# Engineering a nanobody against a helix-turn-helix regulator

A tyrosine projects from a helix of the target, a helix-turn-helix transcriptional regulator from Enterobacteriaceae, and meets all three binding loops of the starting nanobody. Beside it lies a hydrophobic patch bordered by lysines and arginines.

Target sequence: MRPVHFSRYQLETAMSDTLMPITDVCAATGYKKPTIYEWMRDGKFPRPVKIGRSVRWPSSEVDAWIKDKITSCPRSGQQ

Starting nanobody: EVQLVESGGGVVQPGGSLRLSCVASRIDVEDDAMAWYRQTPGNQRDWLATIEDDGGLSYADSVKGRFTVSRDNAKNTVYLQMNSLRPEDTALYYCRDLFFDYWGQGTLVTVSS

Every structure and every change in binding described here is a computed prediction, with no measurement behind it. Residues are numbered sequentially along each chain, not by an antibody scheme.

At the start, the binder's CDR1 sets A33 against that tyrosine, Y37, and pairs D31 with target R53. In CDR2, the acidic E52, D53 and D54 gather around target K33. CDR3 lays L98, F99 and F100 across the hydrophobic patch and its edges, while D101 pairs with target R47. Each round makes substitutions in the parent sequence, meaning the best binder so far.

Round 1. Introduced into the binder, D28→G and F99→L give a predicted affinity that is severely compromised. In the parent sequence, D28 only grazes target K50 and R53, whereas F99 nestles among target Y37, M40, P48, V55 and W57. The variant cannot be placed reliably, so its contacts are unknown. Losing the aromatic ring is a plausible cause, although glycine may also loosen CDR1. Neither substitution is kept.

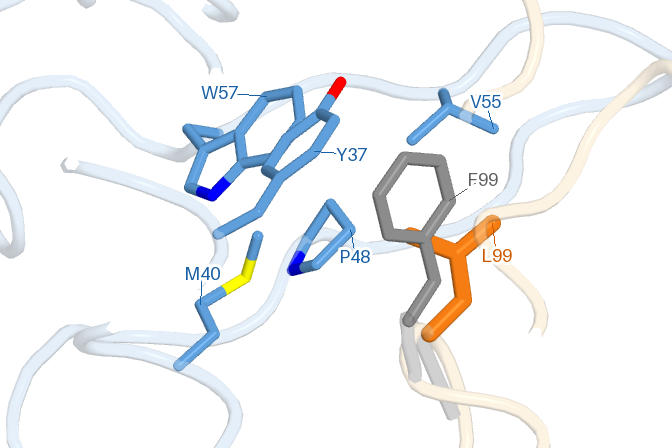
F99→L overlaid on the parent's pose, with the old side chain gray, the new one orange, and target Y37, M40, P48, V55 and W57 blue. Here and below, any dashes link polar atoms that lie close in one sampled model; the text follows the consensus of the predictions, so the two can differ.

Round 2. After E52→Y, L98→I and F99→L, the binder is predicted to hold the target more loosely than the parent sequence does. Binder Y52 trades contact with target K33 for P34 and removes a negative charge near the lysine. Binder I98 loses touch with target Y37, while L99 keeps the ring's neighbours but may fill the space less well. These effects cannot be separated, and the parent sequence stands.

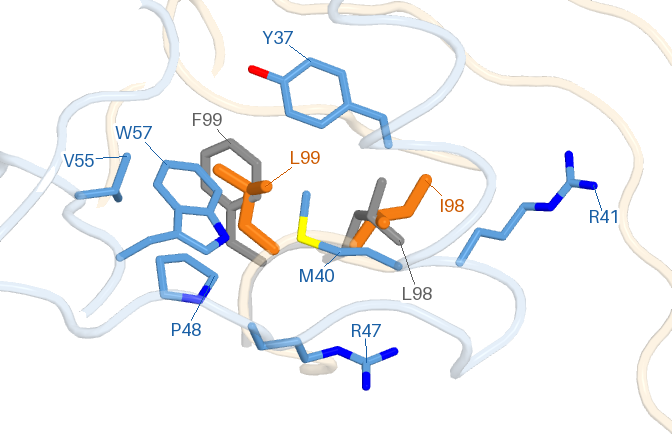
F99→L and L98→I near target Y37, M40, R41 and W57.

Round 3. The thing to know about A33→V with D53→E is that the pair greatly strengthens the modelled interaction. Binder V33 offers target Y37 more hydrophobic surface than alanine does. Binder E53, longer by a methylene, keeps the salt bridge to target K33 and the hydrogen bond to Y37, and now also rests against that tyrosine. Binder E52 gains a salt bridge to K33 as well. A snugger fit around Y37 probably helps, and both substitutions are carried forward.

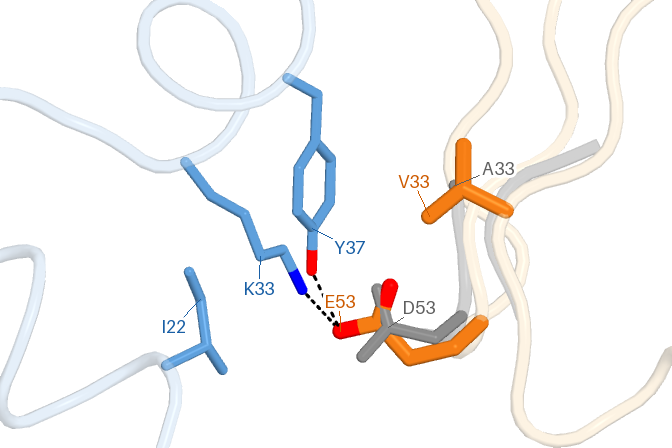
D53→E and A33→V with target I22, K33 and Y37.

Round 4. For F100→Y with D101→Y, the predicted call is worse. Binder Y100 lies against target K50 just as the phenylalanine does. Binder Y101 still touches target R47, but a neutral ring cannot form the aspartate's salt bridge, which suggests that the cost lies there. The pair is discarded.

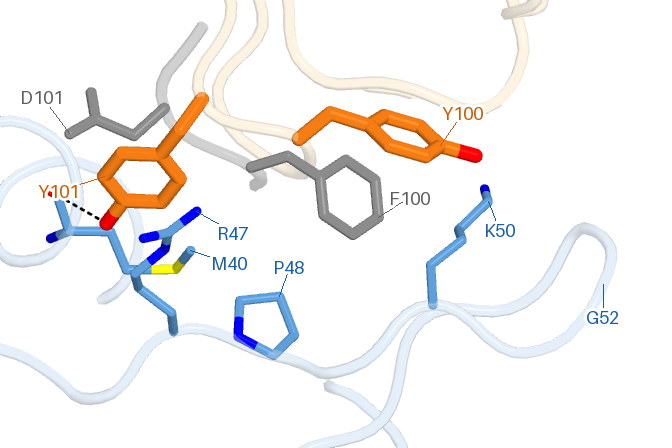
F100→Y and D101→Y beside target R47, P48 and K50.

Round 5. With L98→I, F99→T and D101→L, predicted binding goes down sharply. Of the target residues around binder position 99, the small, polar threonine reaches only V55. Binder I98 retains only target R41, and L101 gives up the salt bridge to target R47. New contacts from binder D31 to target K50 and R53 apparently cannot compensate, and the parent sequence stays.

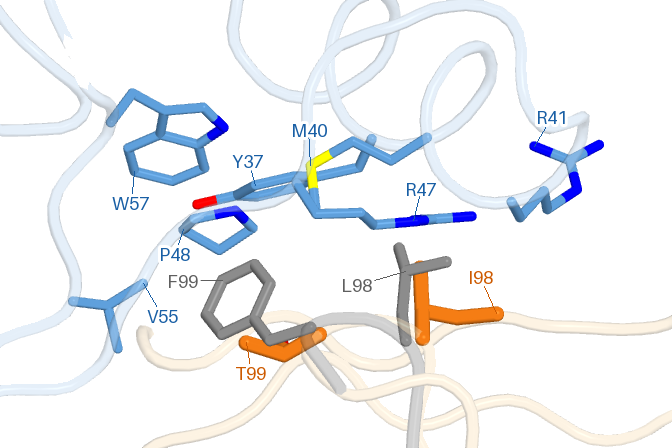
F99→T and L98→I with target Y37, M40, R41 and V55.

Round 6. Introducing L98→Y and F100→M leaves the computed affinity badly compromised. Binder Y98 keeps its contact with target R41 and its backbone hydrogen bond to R47, but parts from Y37 and M40, perhaps because the ring is too large for the space. Binder M100 still meets target K50, while E52 loses its salt bridge to target K33. Both substitutions are dropped.

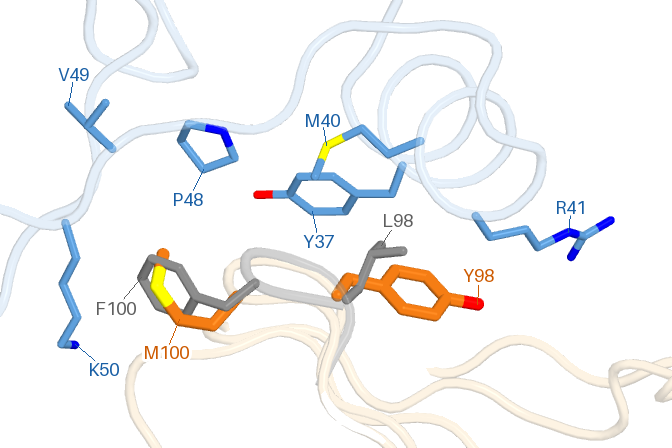
L98→Y and F100→M near target Y37, M40, R41 and K50.

Round 7. After R96→G, L98→D and F99→L, the binder is expected to hold on far more loosely than the parent sequence does. Glycine removes the hydrogen bond from binder R96 to the backbone of target R41. Binder D98 gains a salt bridge to R41 but abandons target Y37 and M40, while L99 stays in the patch. A new charge pair seems unable to offset the accompanying losses, and the variant is set aside.

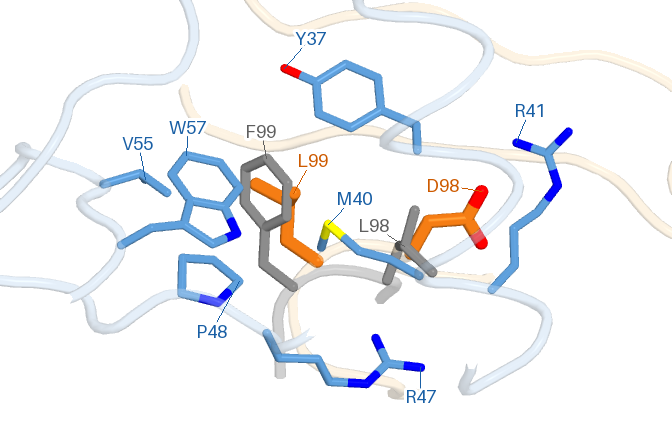
F99→L and L98→D among target Y37, M40, R41 and R47.

Round 8. The main point about E52→W with E53→F is that they greatly weaken the predicted interaction. Both glutamates form salt bridges to target K33, and binder E53 also hydrogen-bonds to target Y37. Bulky, uncharged rings cannot pair with a lysine in that way. The explanation remains an inference, since no dependable model of the complex emerges, and the glutamates stay.

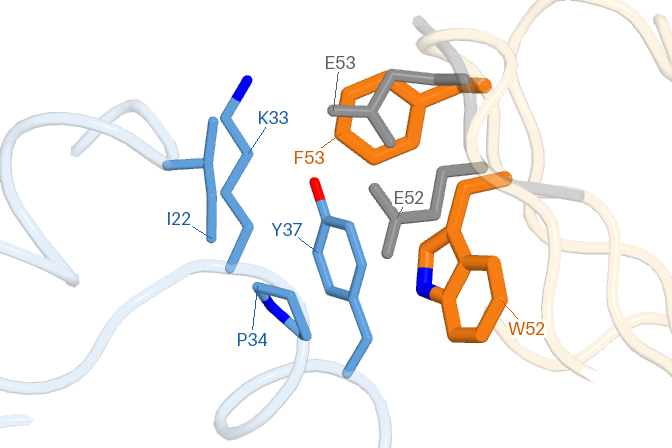
E53→F and E52→W with target I22, K33, P34 and Y37.

Round 9. On E53→R with F99→W, the computed verdict is far worse. Arginine puts a positive charge where the binder faces target K33, and tryptophan may overfill the space beside target V55 and W57. Either could be responsible, but the variant's position is too uncertain to tell. Neither is retained.

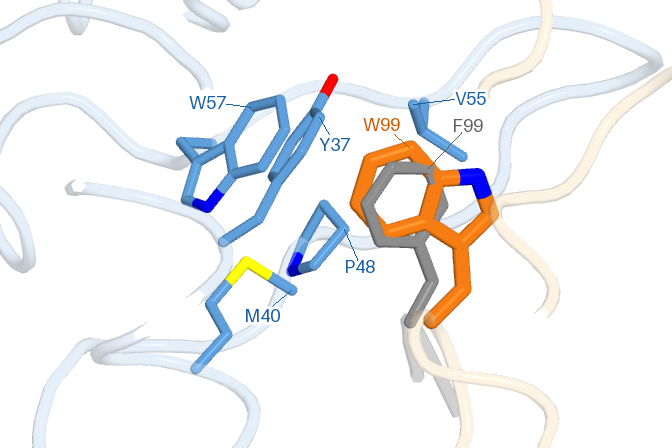
F99→W with target Y37, M40, P48, V55 and W57.

Round 10. With V33→T and F99→V, expected binding falls steeply. Threonine resembles valine in shape but brings a hydroxyl to a nonpolar contact with target Y37. At binder position 99, valine is probably too short to span the patch. No trustworthy binding geometry is available to test these ideas, and the parent sequence is unchanged.

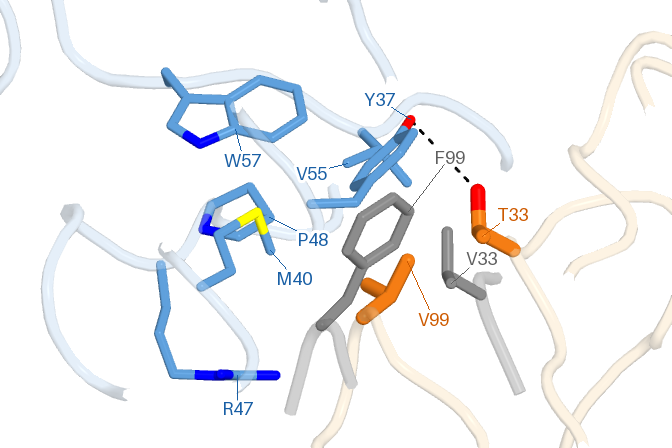
F99→V and V33→T near target Y37, M40, V55 and W57.

Round 11. Introduced together, D31→E, R96→E and F99→T give a much poorer predicted affinity. Binder E96 turns a like-charge encounter with target R47 into a salt bridge, but loses the hydrogen bond to R41. Binder E31 merely brushes its former partner, target R53, and T99 reaches only target P48 and V55. These losses seem to outweigh both the new charge pair and fresh contacts from binder D28 and E30. The set is rejected.

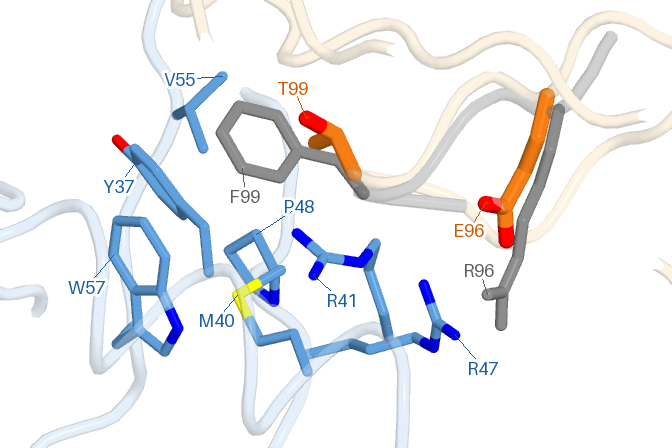
F99→T and R96→E with target R41, R47, P48 and V55.

Round 12. After E53→Y, D54→L and F99→N, the modelled binder grips far more loosely than the parent sequence does. The substitutions remove acidic partners of target K33 and put a polar amide where a ring fills the hydrophobic patch. Both regions plausibly suffer, although the new contacts cannot be assigned with confidence. Nothing is carried forward.

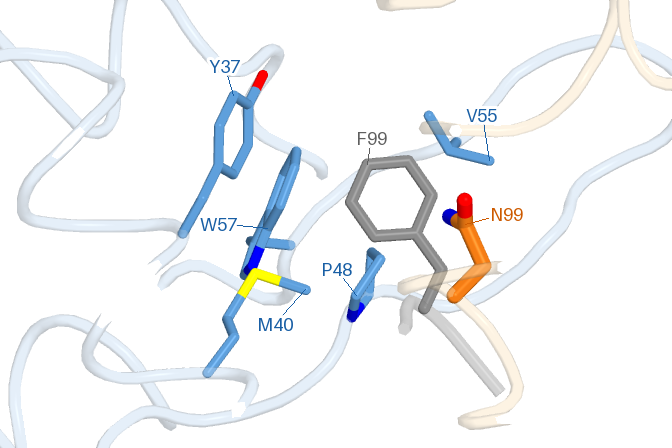
F99→N with target Y37, M40, P48, V55 and W57.

Round 13. What matters about F99→M with D101→W is that the pair greatly weakens the computed interaction. Binder M99 reaches target Y37, V55 and W57 but misses M40 and P48, suggesting that a flexible hydrophobic chain is an incomplete stand-in for a flat ring. Binder W101 leans on target R47 without a salt bridge. The parent sequence stands.

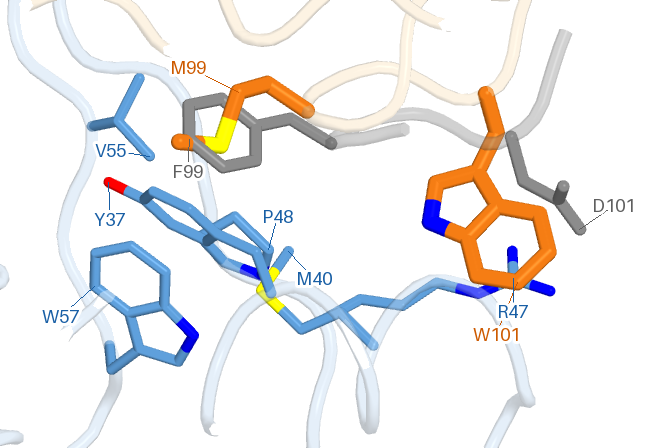
F99→M and D101→W beside target M40, R47, P48 and W57.

Round 14. For E53→D with F99→L, the predicted call is far worse. Returning to aspartate preserves the polar bonds at binder position 53 but forfeits its close packing against target Y37, and binder E52 loses its salt bridge to target K33. Binder L99 keeps the ring's neighbours, yet L98 slips off target M40. Side-chain length and shape may matter at both positions, and neither substitution is kept.

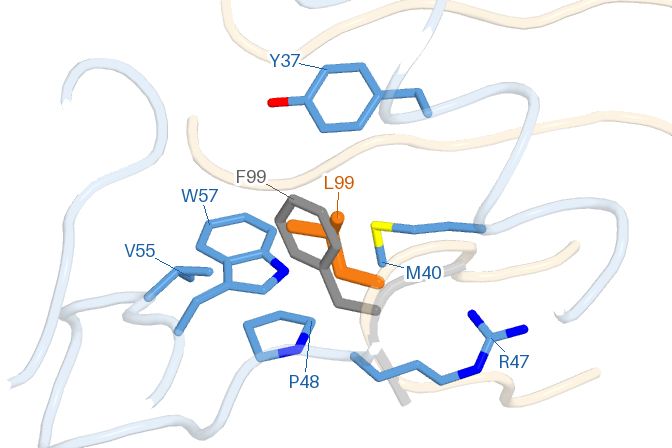
F99→L among target Y37, M40, P48, V55 and W57.

Round 15. With R96→Y and D101→W, modelled binding goes down. Binder Y96 finds no lasting contact to replace the hydrogen bond to the backbone of target R41, and W101 cannot form a salt bridge with target R47. Added aromatic bulk appears a poor exchange for these polar links, so the parent sequence remains.

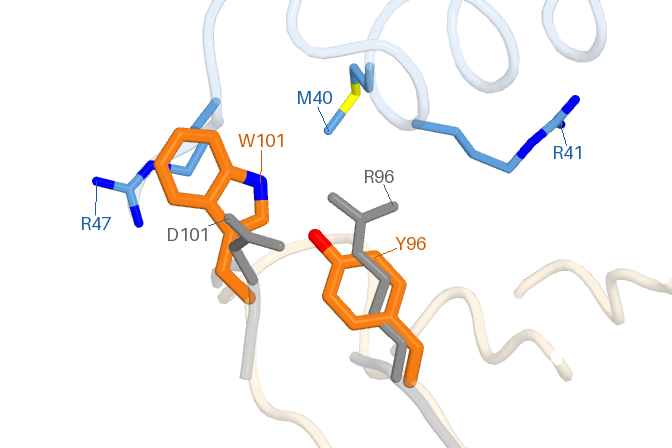
R96→Y and D101→W with target M40, R41 and R47.

Round 16. Introduced into the binder, T50→Y and D101→W severely compromise the expected affinity. Binder T50 scarcely reaches target R41, whereas the tyrosine hydrogen-bonds to the backbone of target P34 and lies against Y37. However, binder W101 again lacks the salt bridge to target R47, and L98 parts from target M40. The losses seem to dominate, leaving the tyrosine's own worth unknown. Both are discarded.

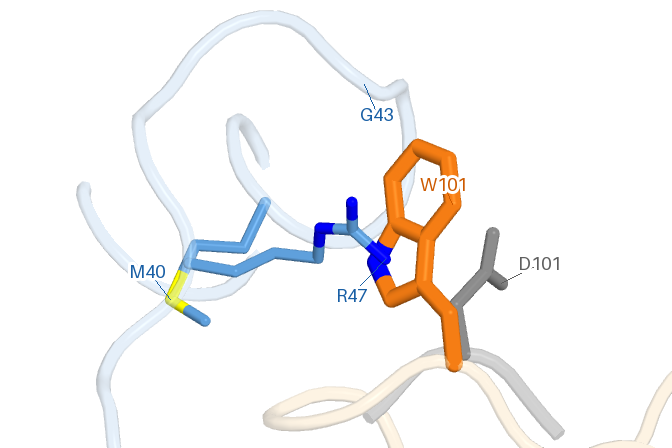
D101→W beside target M40, G43 and R47.

Round 17. After D28→Y, E52→D and D54→E, the binder is predicted to hold the target more tightly than the parent sequence does. Binder position 28, previously almost out of reach, now sets a ring against target R53, and aromatic rings generally suit arginine. Binder D52 and E54 preserve the salt bridges to target K33, with D52 still against Y37. The new ring contact may explain the gain, though the altered acid lengths could contribute. All three substitutions enter the parent sequence.

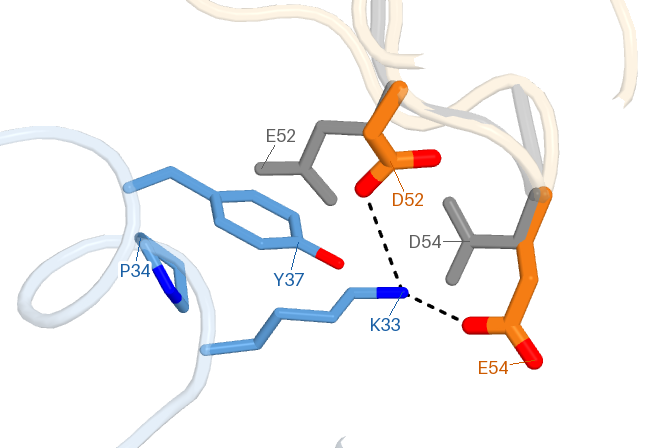
E52→D and D54→E with target K33, P34 and Y37.

Round 18. The thing to know about V33→L with L98→I is that the pair strengthens the predicted interaction. Binder L33 presents a larger side chain to target Y37. Binder I98 leaves that tyrosine, keeps target M40 and R41, and restores a backbone hydrogen bond to R47 that the current parent sequence lacks. Binder D31 and D32 gain salt bridges to target K50, and F100 reaches target P48. Isoleucine also appears in the weaker variants of rounds 2 and 5, so its value may depend on its neighbours, including an intact F99. Both substitutions are kept.

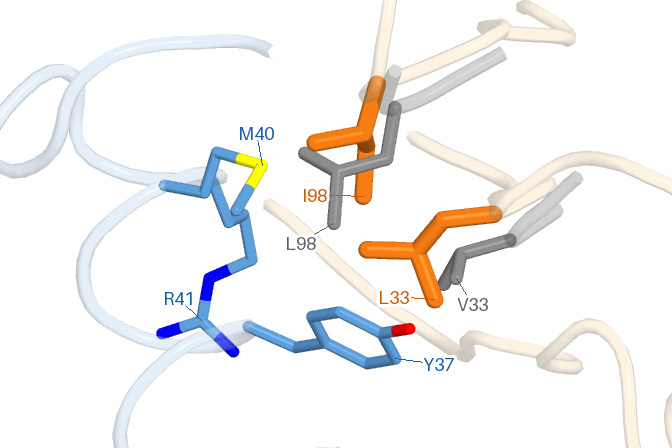
L98→I and V33→L with target Y37, M40 and R41.

The best design overall is the product of round 18, which differs from the start by D28→Y, A33→L, E52→D, D53→E, D54→E and L98→I. Its interface is modelled with confidence, and its predicted binding is far better than that of the starting nanobody.

Final sequence: EVQLVESGGGVVQPGGSLRLSCVASRIYVEDDLMAWYRQTPGNQRDWLATIDEEGGLSYADSVKGRFTVSRDNAKNTVYLQMNSLRPEDTALYYCRDIFFDYWGQGTLVTVSS

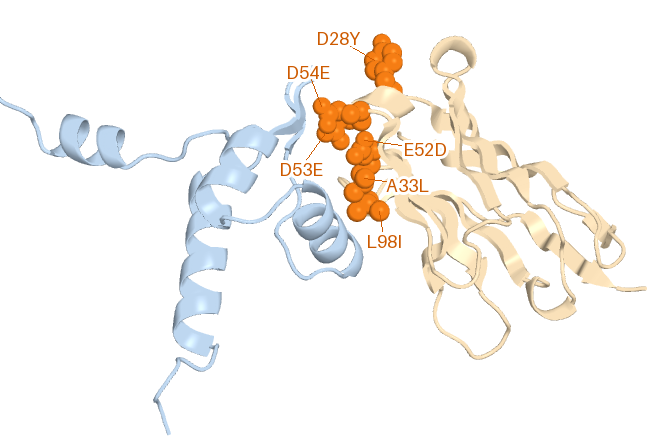
The whole final complex, with the target pale blue, the binder pale orange and side chains that differ from the start as orange spheres.

Against this target, the predictions favour a hydrophobic centre with an acidic rim. At the centre they favour phenylalanine at binder position 99, amid target Y37, M40, P48, V55 and W57. Every variant that replaces it fares worse, although each also carries other substitutions. Around it, the better designs have valine or leucine at position 33 against target Y37, leucine or isoleucine at 98 against target M40 and R41, and phenylalanine at 100 along the target strand.

At the rim, the predictions favour acids at binder positions 52 to 54 facing target K33, with glutamate at 53 also engaging Y37. Acids at 30 to 32 and a tyrosine at 28 complement target K50 and R53. Binder R96 and D101 are best retained, even though D101 touches target R47 without a salt bridge in the final model. The changes to avoid, as far as these combined substitutions reveal, are replacing the ring at 99, putting a charged or aromatic residue at 98, and trading the acids of CDR2 or CDR3 for bulky neutral or positive side chains.